Interviewer: The target is an ester cyclase from a Chloroflexota bacterium, with this sequence: MSEQENIKIARQYTENLSKHTNDANRTLLADDVRTDASGERQAMNKDQTLMYNERFLSAFPDLHFDVKDIIAQGDHVVTTWVASGTHTKPLSLPGGGSLPATNRKASVPGVTVATIRNNKITHQMITWDQVSFLMQLGLMTEQDLMAMARR

Our starting design is a 65-residue minibinder: MRVYFVSVSDPKFLGDKKFVGSFIVEDEDGEDYDLFLFYEDENGNVRKERFEITEEEFEEILEEN

Modelled complex:
Amino acid sequence: MSEQENIKIARQYTENLSKHTNDANRTLLADDVRTDASGERQAMNKDQTLMYNERFLSAFPDLHFDVKDIIAQGDHVVTTWVASGTHTKPLSLPGGGSLPATNRKASVPGVTVATIRNNKITHQMITWDQVSFLMQLGLMTEQDLMAMARR
Amino acid sequence: MRVYFVSVSDPKFLGDKKFVGSFIVEDEDGEDYDLFLFYEDENGNVRKERFEITEEEFEEILEEN
């Protein structure tokens, strides 16, 4: 498959997130997809990947991804982006709790590296700046960060 | 640093307070862990408490999540 077709798939996946039509991403993910994401110790399967996206989309109803670069080589596509939104709804957690809405804005950079075969994403790695996220939302303070650094 | 979004029910941290949310921050060396716990006080206000936790406590929490 051409690298341009792979770029279209990666772009569409990210665009579906910005449009809050994440259910459309089910067709772009392989049935056996594995997703590695910041803060997740184990790779996520297809349903877990879609649920991961929904947790953030639900907490940030205005979530938008500003795509900076999309670079393809072979089966791999790297998308660099800045995700931004306002935390106006609870952010659901694994196990049933949630972080309460802070009503603060966050803008965080991230990178997605996708492996695409047969026009489906078979693997992706999603890396983003979690500490900056928490600090922008006021859930972690500079004092908290300094306390950890001193040890 | 790495952040893990988790839920915690262990009375050691939560006591009898109403759980709201939590996350764990792991330092860059993977040697130190802080649990940030958000709970509702008796007046309905959300409060934050930070615990320095051991690696064993970290692993127990993650296994329950």

What is the site like?

Designer: It is largely hydrophobic, with the target's L93, L99, L134, L139, M140 and M148 flanked by its charged R41, D144 and R151. Every structure and binding verdict here is computed rather than measured.

Interviewer: What is the expected effect of the first trial, F5A/L62M?

Designer: Essentially none, so the start remains the incumbent. Alanine gives up the strand phenylalanine's packing against target L93, L99 and L134, meeting P94 instead. Helix position 62 keeps touching target R41. The contacts don't explain why losing the ring is tolerated.

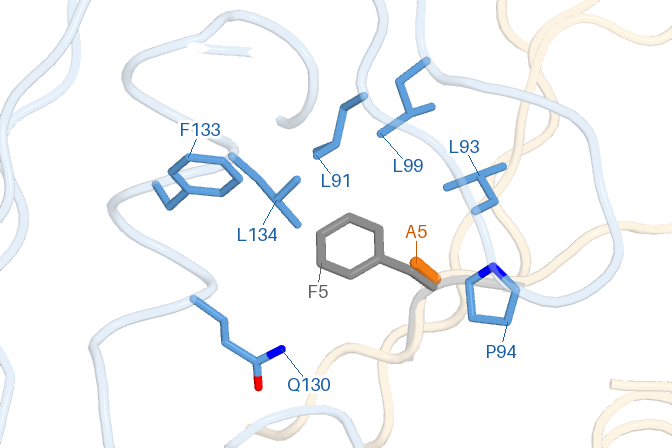
F5A near target L93, P94, L99 and L134, with the old side chain gray, the new one orange and target residues blue. Only one of the repeated predictions is pictured each time, with dashes for its possible hydrogen bonds; the text goes by what most predictions agree on, which may be fewer bonds.

Interviewer: Which way does affinity move with F38S/R50Q?

Designer: Sharply downward, in the prediction. Serine loses the ring's hold on target L99 and L139. Glutamine removes a like charge near target R151 but only grazes D144 and M148. Lost hydrophobic packing is a plausible cause, though neither swap is isolated.

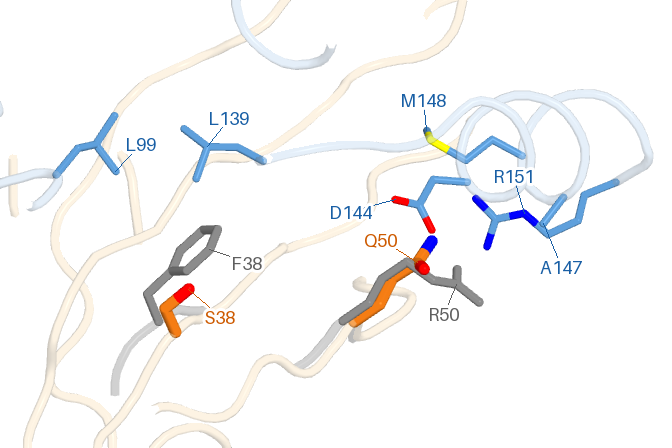
F38S and R50Q near target L99, L139, D144 and R151.

Interviewer: How does D32E/L37V affect recognition?

Designer: Predicted recognition looks much the same. The loop aspartate rests against target R151, whereas the longer glutamate only brushes it and M148. Strand position 37 has no lasting target contact either way.

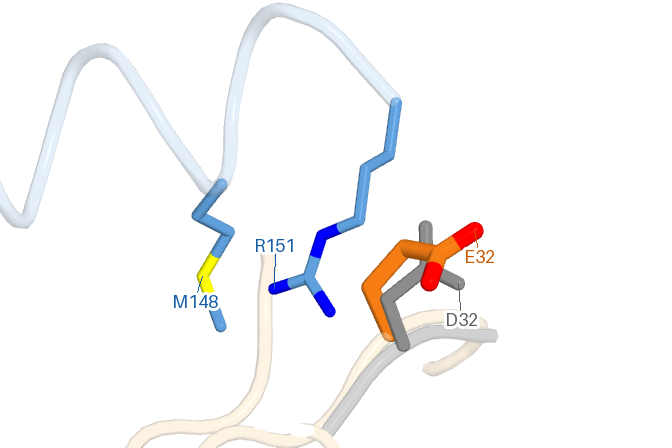
D32E beside target M148 and R151.

Interviewer: Does F36H cost us anything?

Designer: No, it gains predicted binding and becomes the incumbent. On the third strand, phenylalanine touches target M140 and D144, while histidine keeps only D144. A polar ring probably suits that carboxylate better. The binder's R50 also settles against target D144, and its D27 against M148.

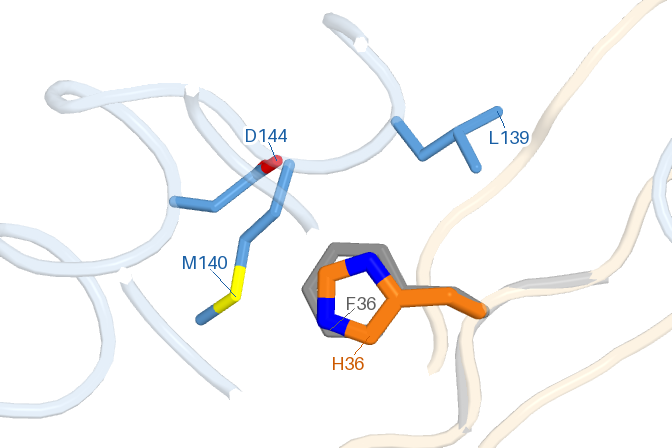
F36H beside target L139, M140 and D144.

Interviewer: Does R2S/V3A improve on the incumbent?

Designer: No, modelled binding is on a par. Serine 2 just skims target Q130, where arginine had no stable contact. Alanine 3 loses target L134 but keeps the backbone hydrogen bond to Q130, which needs no particular side chain.

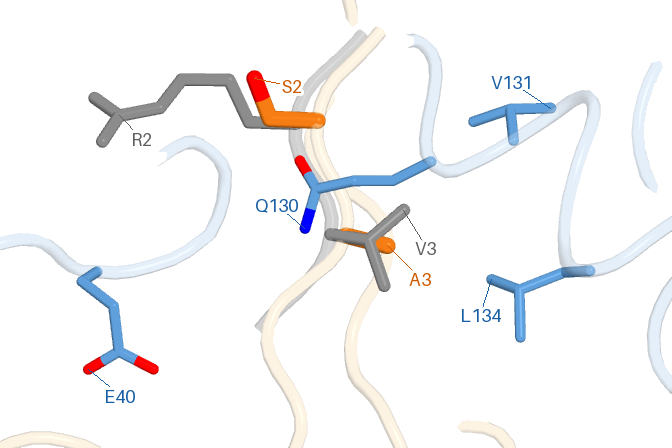
R2S and V3A near target Q130, V131 and L134.

Interviewer: What should we expect from Y33F?

Designer: No real change in predicted binding. With or without the hydroxyl, this third-strand ring only grazes target M148 and R151.

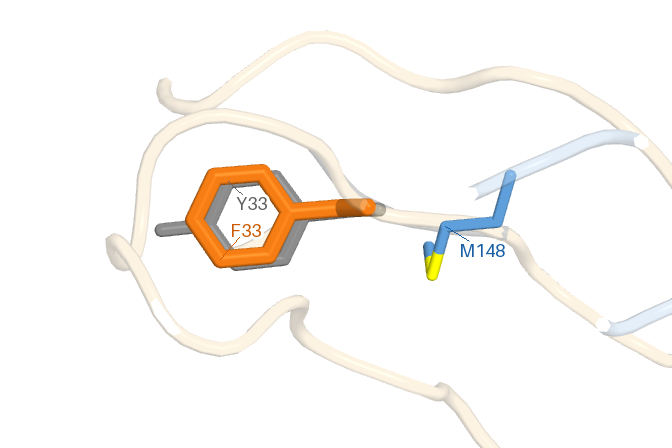
Y33F beside target M148.

Interviewer: Where does affinity go with F19Y/L62M?

Designer: Upward, by prediction, and both swaps carry forward. Loop position 19 still lies against target G97, and 62 against R41. The binder's F5, S7 and F58 gain target F133, G95 and R41 respectively, while its G21 loses a backbone bond to S98. These indirect shifts may help, but neither swap can be credited alone.

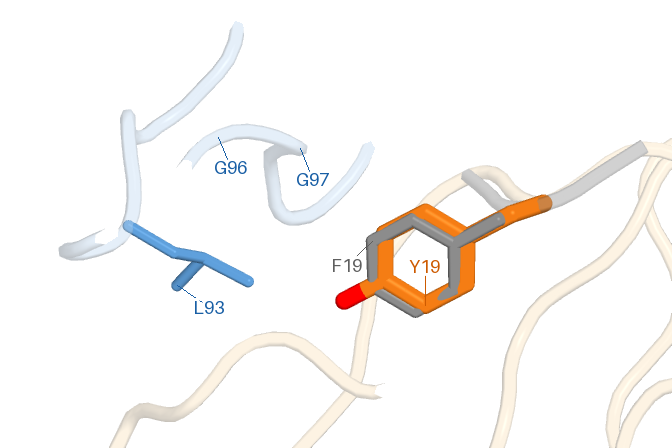
F19Y near target L93, G96 and G97.

Interviewer: What does R2N/E63D do to recognition?

Designer: It is predicted to stay about level. Both residues at position 2 merely skim target Q130, and neither acid at helix position 63 engages the target.

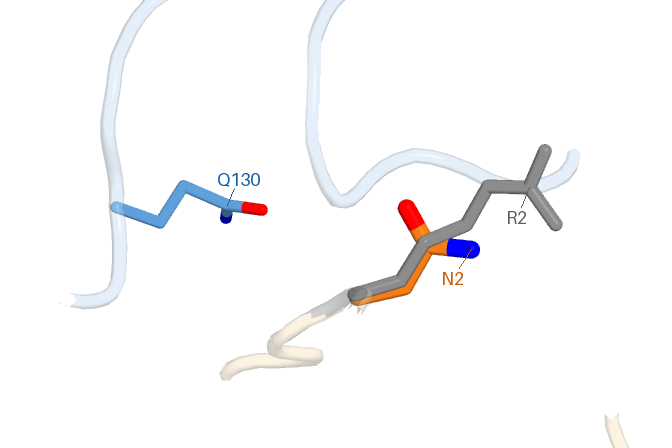
R2N beside target Q130.

Interviewer: Is there a price for M1F/V46F?

Designer: Yes, predicted binding falls. Phenylalanine 1 keeps methionine's partners, target L145 and M148, but phenylalanine 46 loses valine's contact with target P100. Either rigid ring may fit less well than the residue it replaces.

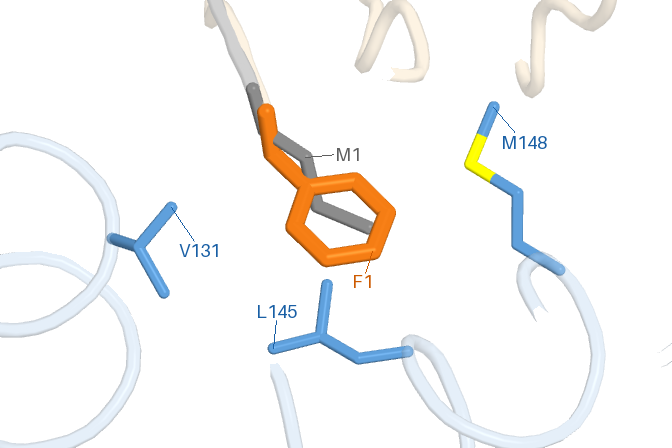
M1F near target V131, L145 and M148.

Interviewer: How does F23H/H36N compare with the incumbent?

Designer: Predicted binding declines steeply. On the second strand, F23 spans target L99, L134, L139 and M140. Histidine retains L134 and hydrogen-bonds to L139's backbone, while asparagine 36 hardly reaches target D144. The binder's V20 also loses its backbone pairing with target S98. One new polar bond probably cannot repay so much lost contact.

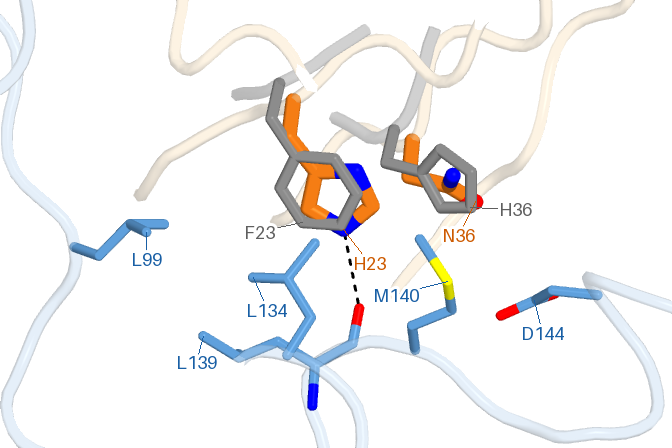
F23H and H36N near target L99, L134, L139, M140 and D144.

Interviewer: What is the expected effect of D32E/F58M?

Designer: Little or none. Either acid at 32 only brushes target M148 and R151. Methionine 58 mostly relinquishes the ring's contact with target R41, while the binder's G21 regains its backbone bond to S98.

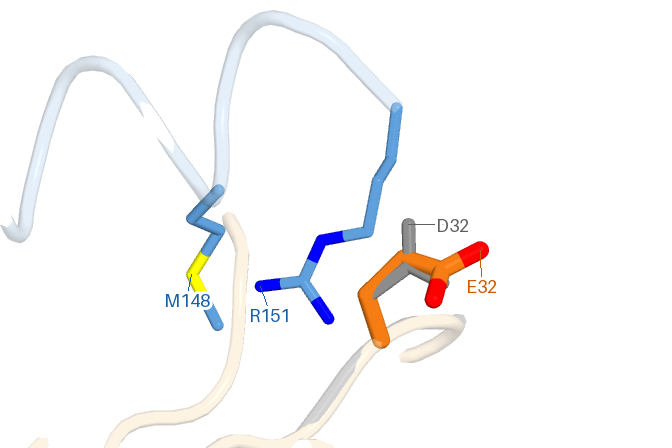
D32E beside target M148 and R151.

Interviewer: Which way does R50Y/E59V move affinity?

Designer: Downward, in the model. The binder's R50, on the fourth strand, forms a salt bridge with target D144, and its helix residue E59 forms one with R41. The uncharged replacements break both, which likely outweighs any relief from repulsion by target R151.

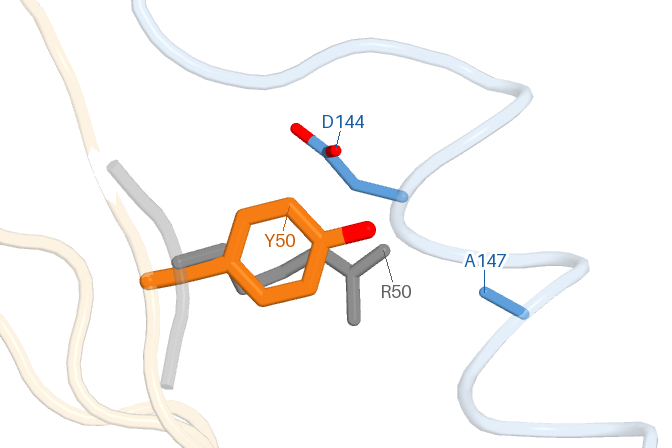
R50Y near target D144 and A147.

Interviewer: How does recognition fare with Y4F/D34T?

Designer: It is predicted to suffer. Phenylalanine 4 keeps tyrosine's contacts with target G39 and R41. Threonine 34, on the third strand, still touches target M148 but loses the salt bridge to R151. The missing charge is the likelier cause, though the hydroxyl at 4 could matter too.

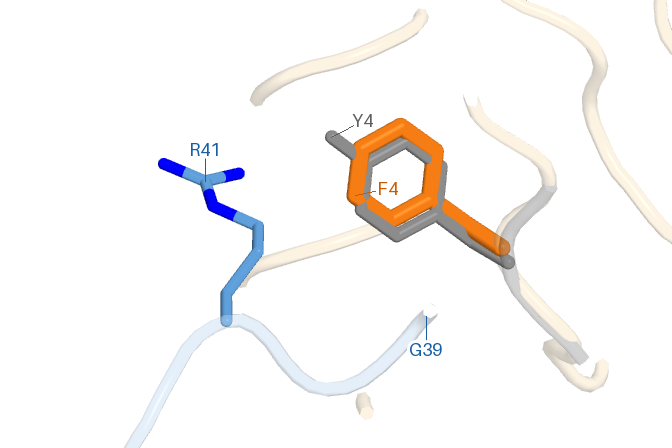
Y4F beside target G39 and R41.

Interviewer: Does Y33F/F51I cost us binding?

Designer: No, predicted binding rises, making this the incumbent. Position 33 still grazes target M148 and R151, and 51 stays off the target. The binder's S7 gains a backbone bond with target P94, and its H36 takes over M140 from V25. Y33F alone was neutral earlier, so F51I or the combination may subtly reposition the sheet.

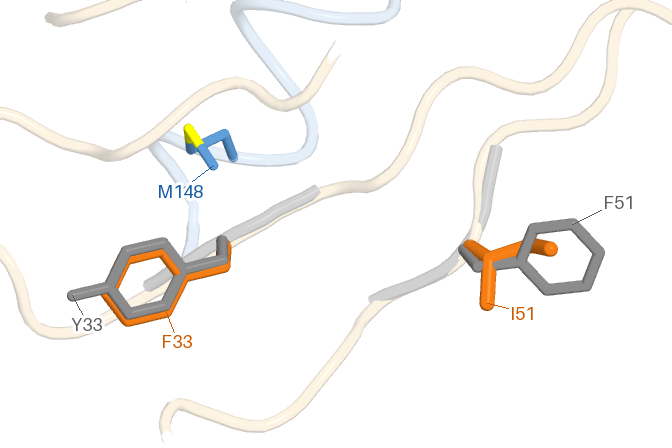
Y33F and F51I, shown with target M148.

Interviewer: Is F5I/E59R an improvement on that?

Designer: No, computed binding drops heavily. F5 now touches target L93, L99, W128, F133 and L134, whereas isoleucine keeps only L93. Arginine 59 replaces the salt bridge to target R41 with a like charge and no contact. The binder's S7 also loses its hydrogen bonds to target P94 and G97. Any of these losses could contribute.

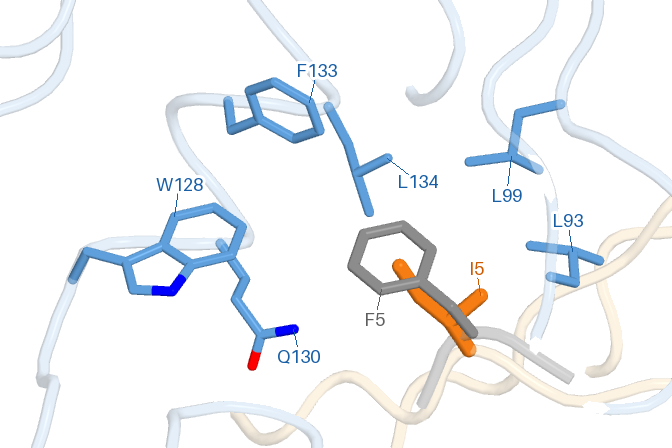
F5I near target L93, L99, W128, F133 and L134.

Interviewer: And the expected effect of F5L/K48R?

Designer: Roughly none. Leucine only brushes the target's hydrophobic patch, so, as with alanine, the ring seems dispensable. Arginine 48 loses lysine's hydrogen bond to the backbone of target L139 but preserves the salt bridge with D144.

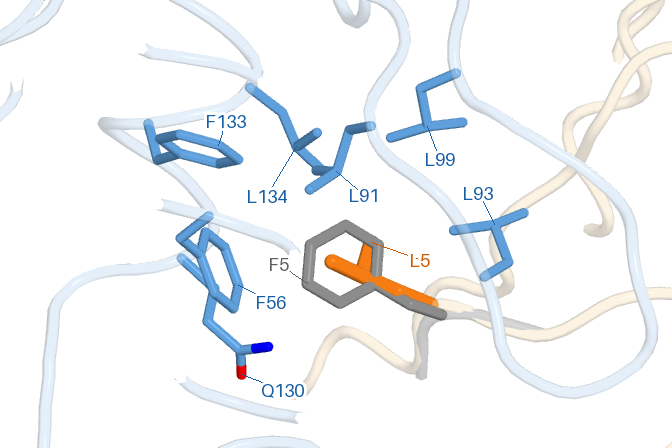
F5L near target L93, L99, F133 and L134.

Interviewer: Where does M1L/S22E take affinity?

Designer: Downward, by prediction. Leucine 1 leaves target L145 and M148 for V131. Glutamate 22, like serine, only skims target L93 and L99, but brings a charge near those greasy side chains. Either could be responsible.

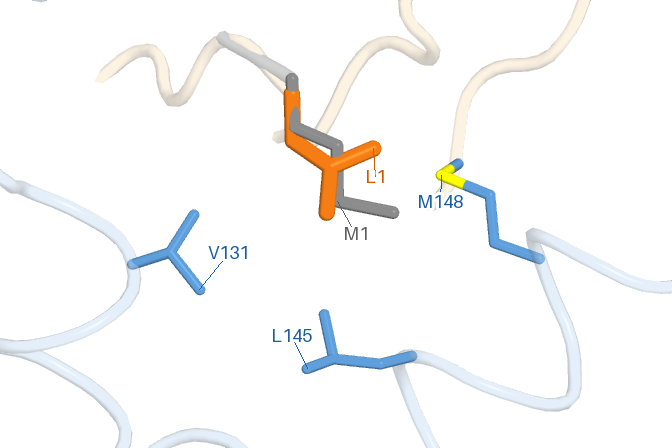
M1L near target V131, L145 and M148.

Interviewer: What happens to recognition with D32N/D34I?

Designer: Modelled recognition weakens. Asparagine 32 moves against target R151, and isoleucine 34 keeps M148, but the salt bridge to R151 disappears. That echoes D34T and suggests that position 34's charge matters.

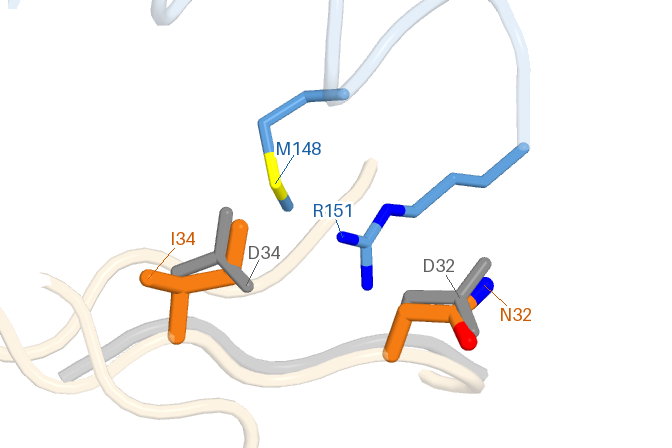
D32N and D34I beside target M148 and R151.

Interviewer: Do we give anything up with F5Y/F38V?

Designer: Yes, some predicted binding is lost. Tyrosine 5 keeps only target L93 and L99, perhaps because its hydroxyl suits the patch poorly. Valine 38 keeps target P100 but no longer reaches L99 or L139, the same partners that serine lost.

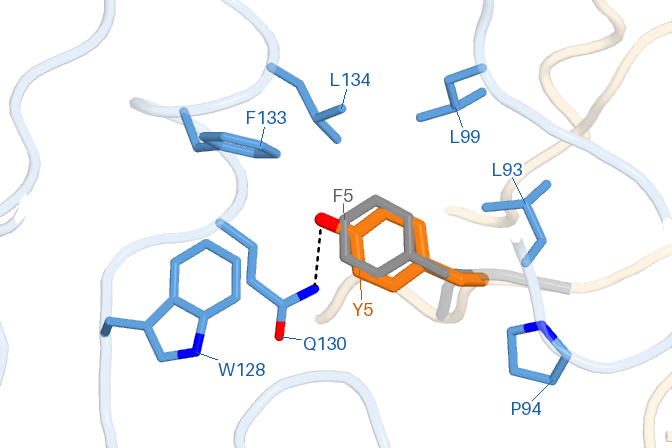
F5Y near target L93, L99, W128, F133 and L134.

Interviewer: Which design comes out best overall?

Designer: The one carrying F19Y/Y33F/F36H/F51I/L62M, predicted to bind far better than the start through a confidently modelled interface: MRVYFVSVSDPKFLGDKKYVGSFIVEDEDGEDFDLHLFYEDENGNVRKERIEITEEEFEEIMEEN

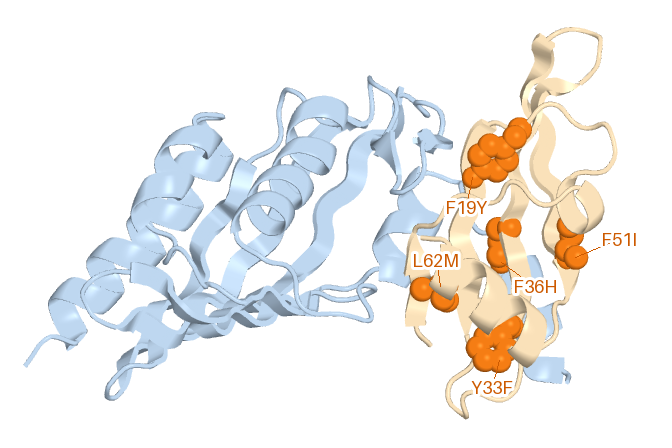
The final complex, with the target pale blue, the binder pale orange and side chains that differ from the start as orange spheres.

Interviewer: So what does this target want from a binder?

Designer: The predictions favor large hydrophobic rings at binder positions 23 and 38, covering the target's L99 and L139, with methionine at 1 against its L145 and M148. Position 5 reaches the patch around target L93 but appears more forgiving. Backbone hydrogen bonds from binder positions 3, 7 and 20 hold target Q130, P94 and S98.

Around that core, they favor complementary charges: the binder's D34 and E52 facing target R151, its K48 and R50 facing D144, and its E59 facing R41. Histidine at 36, beside target D144, is the only gain traced to a single swap. Most other evidence comes from pairs, but it argues against shrinking the rings at 23 and 38, making them polar, or removing the charges at 34, 50 and 59.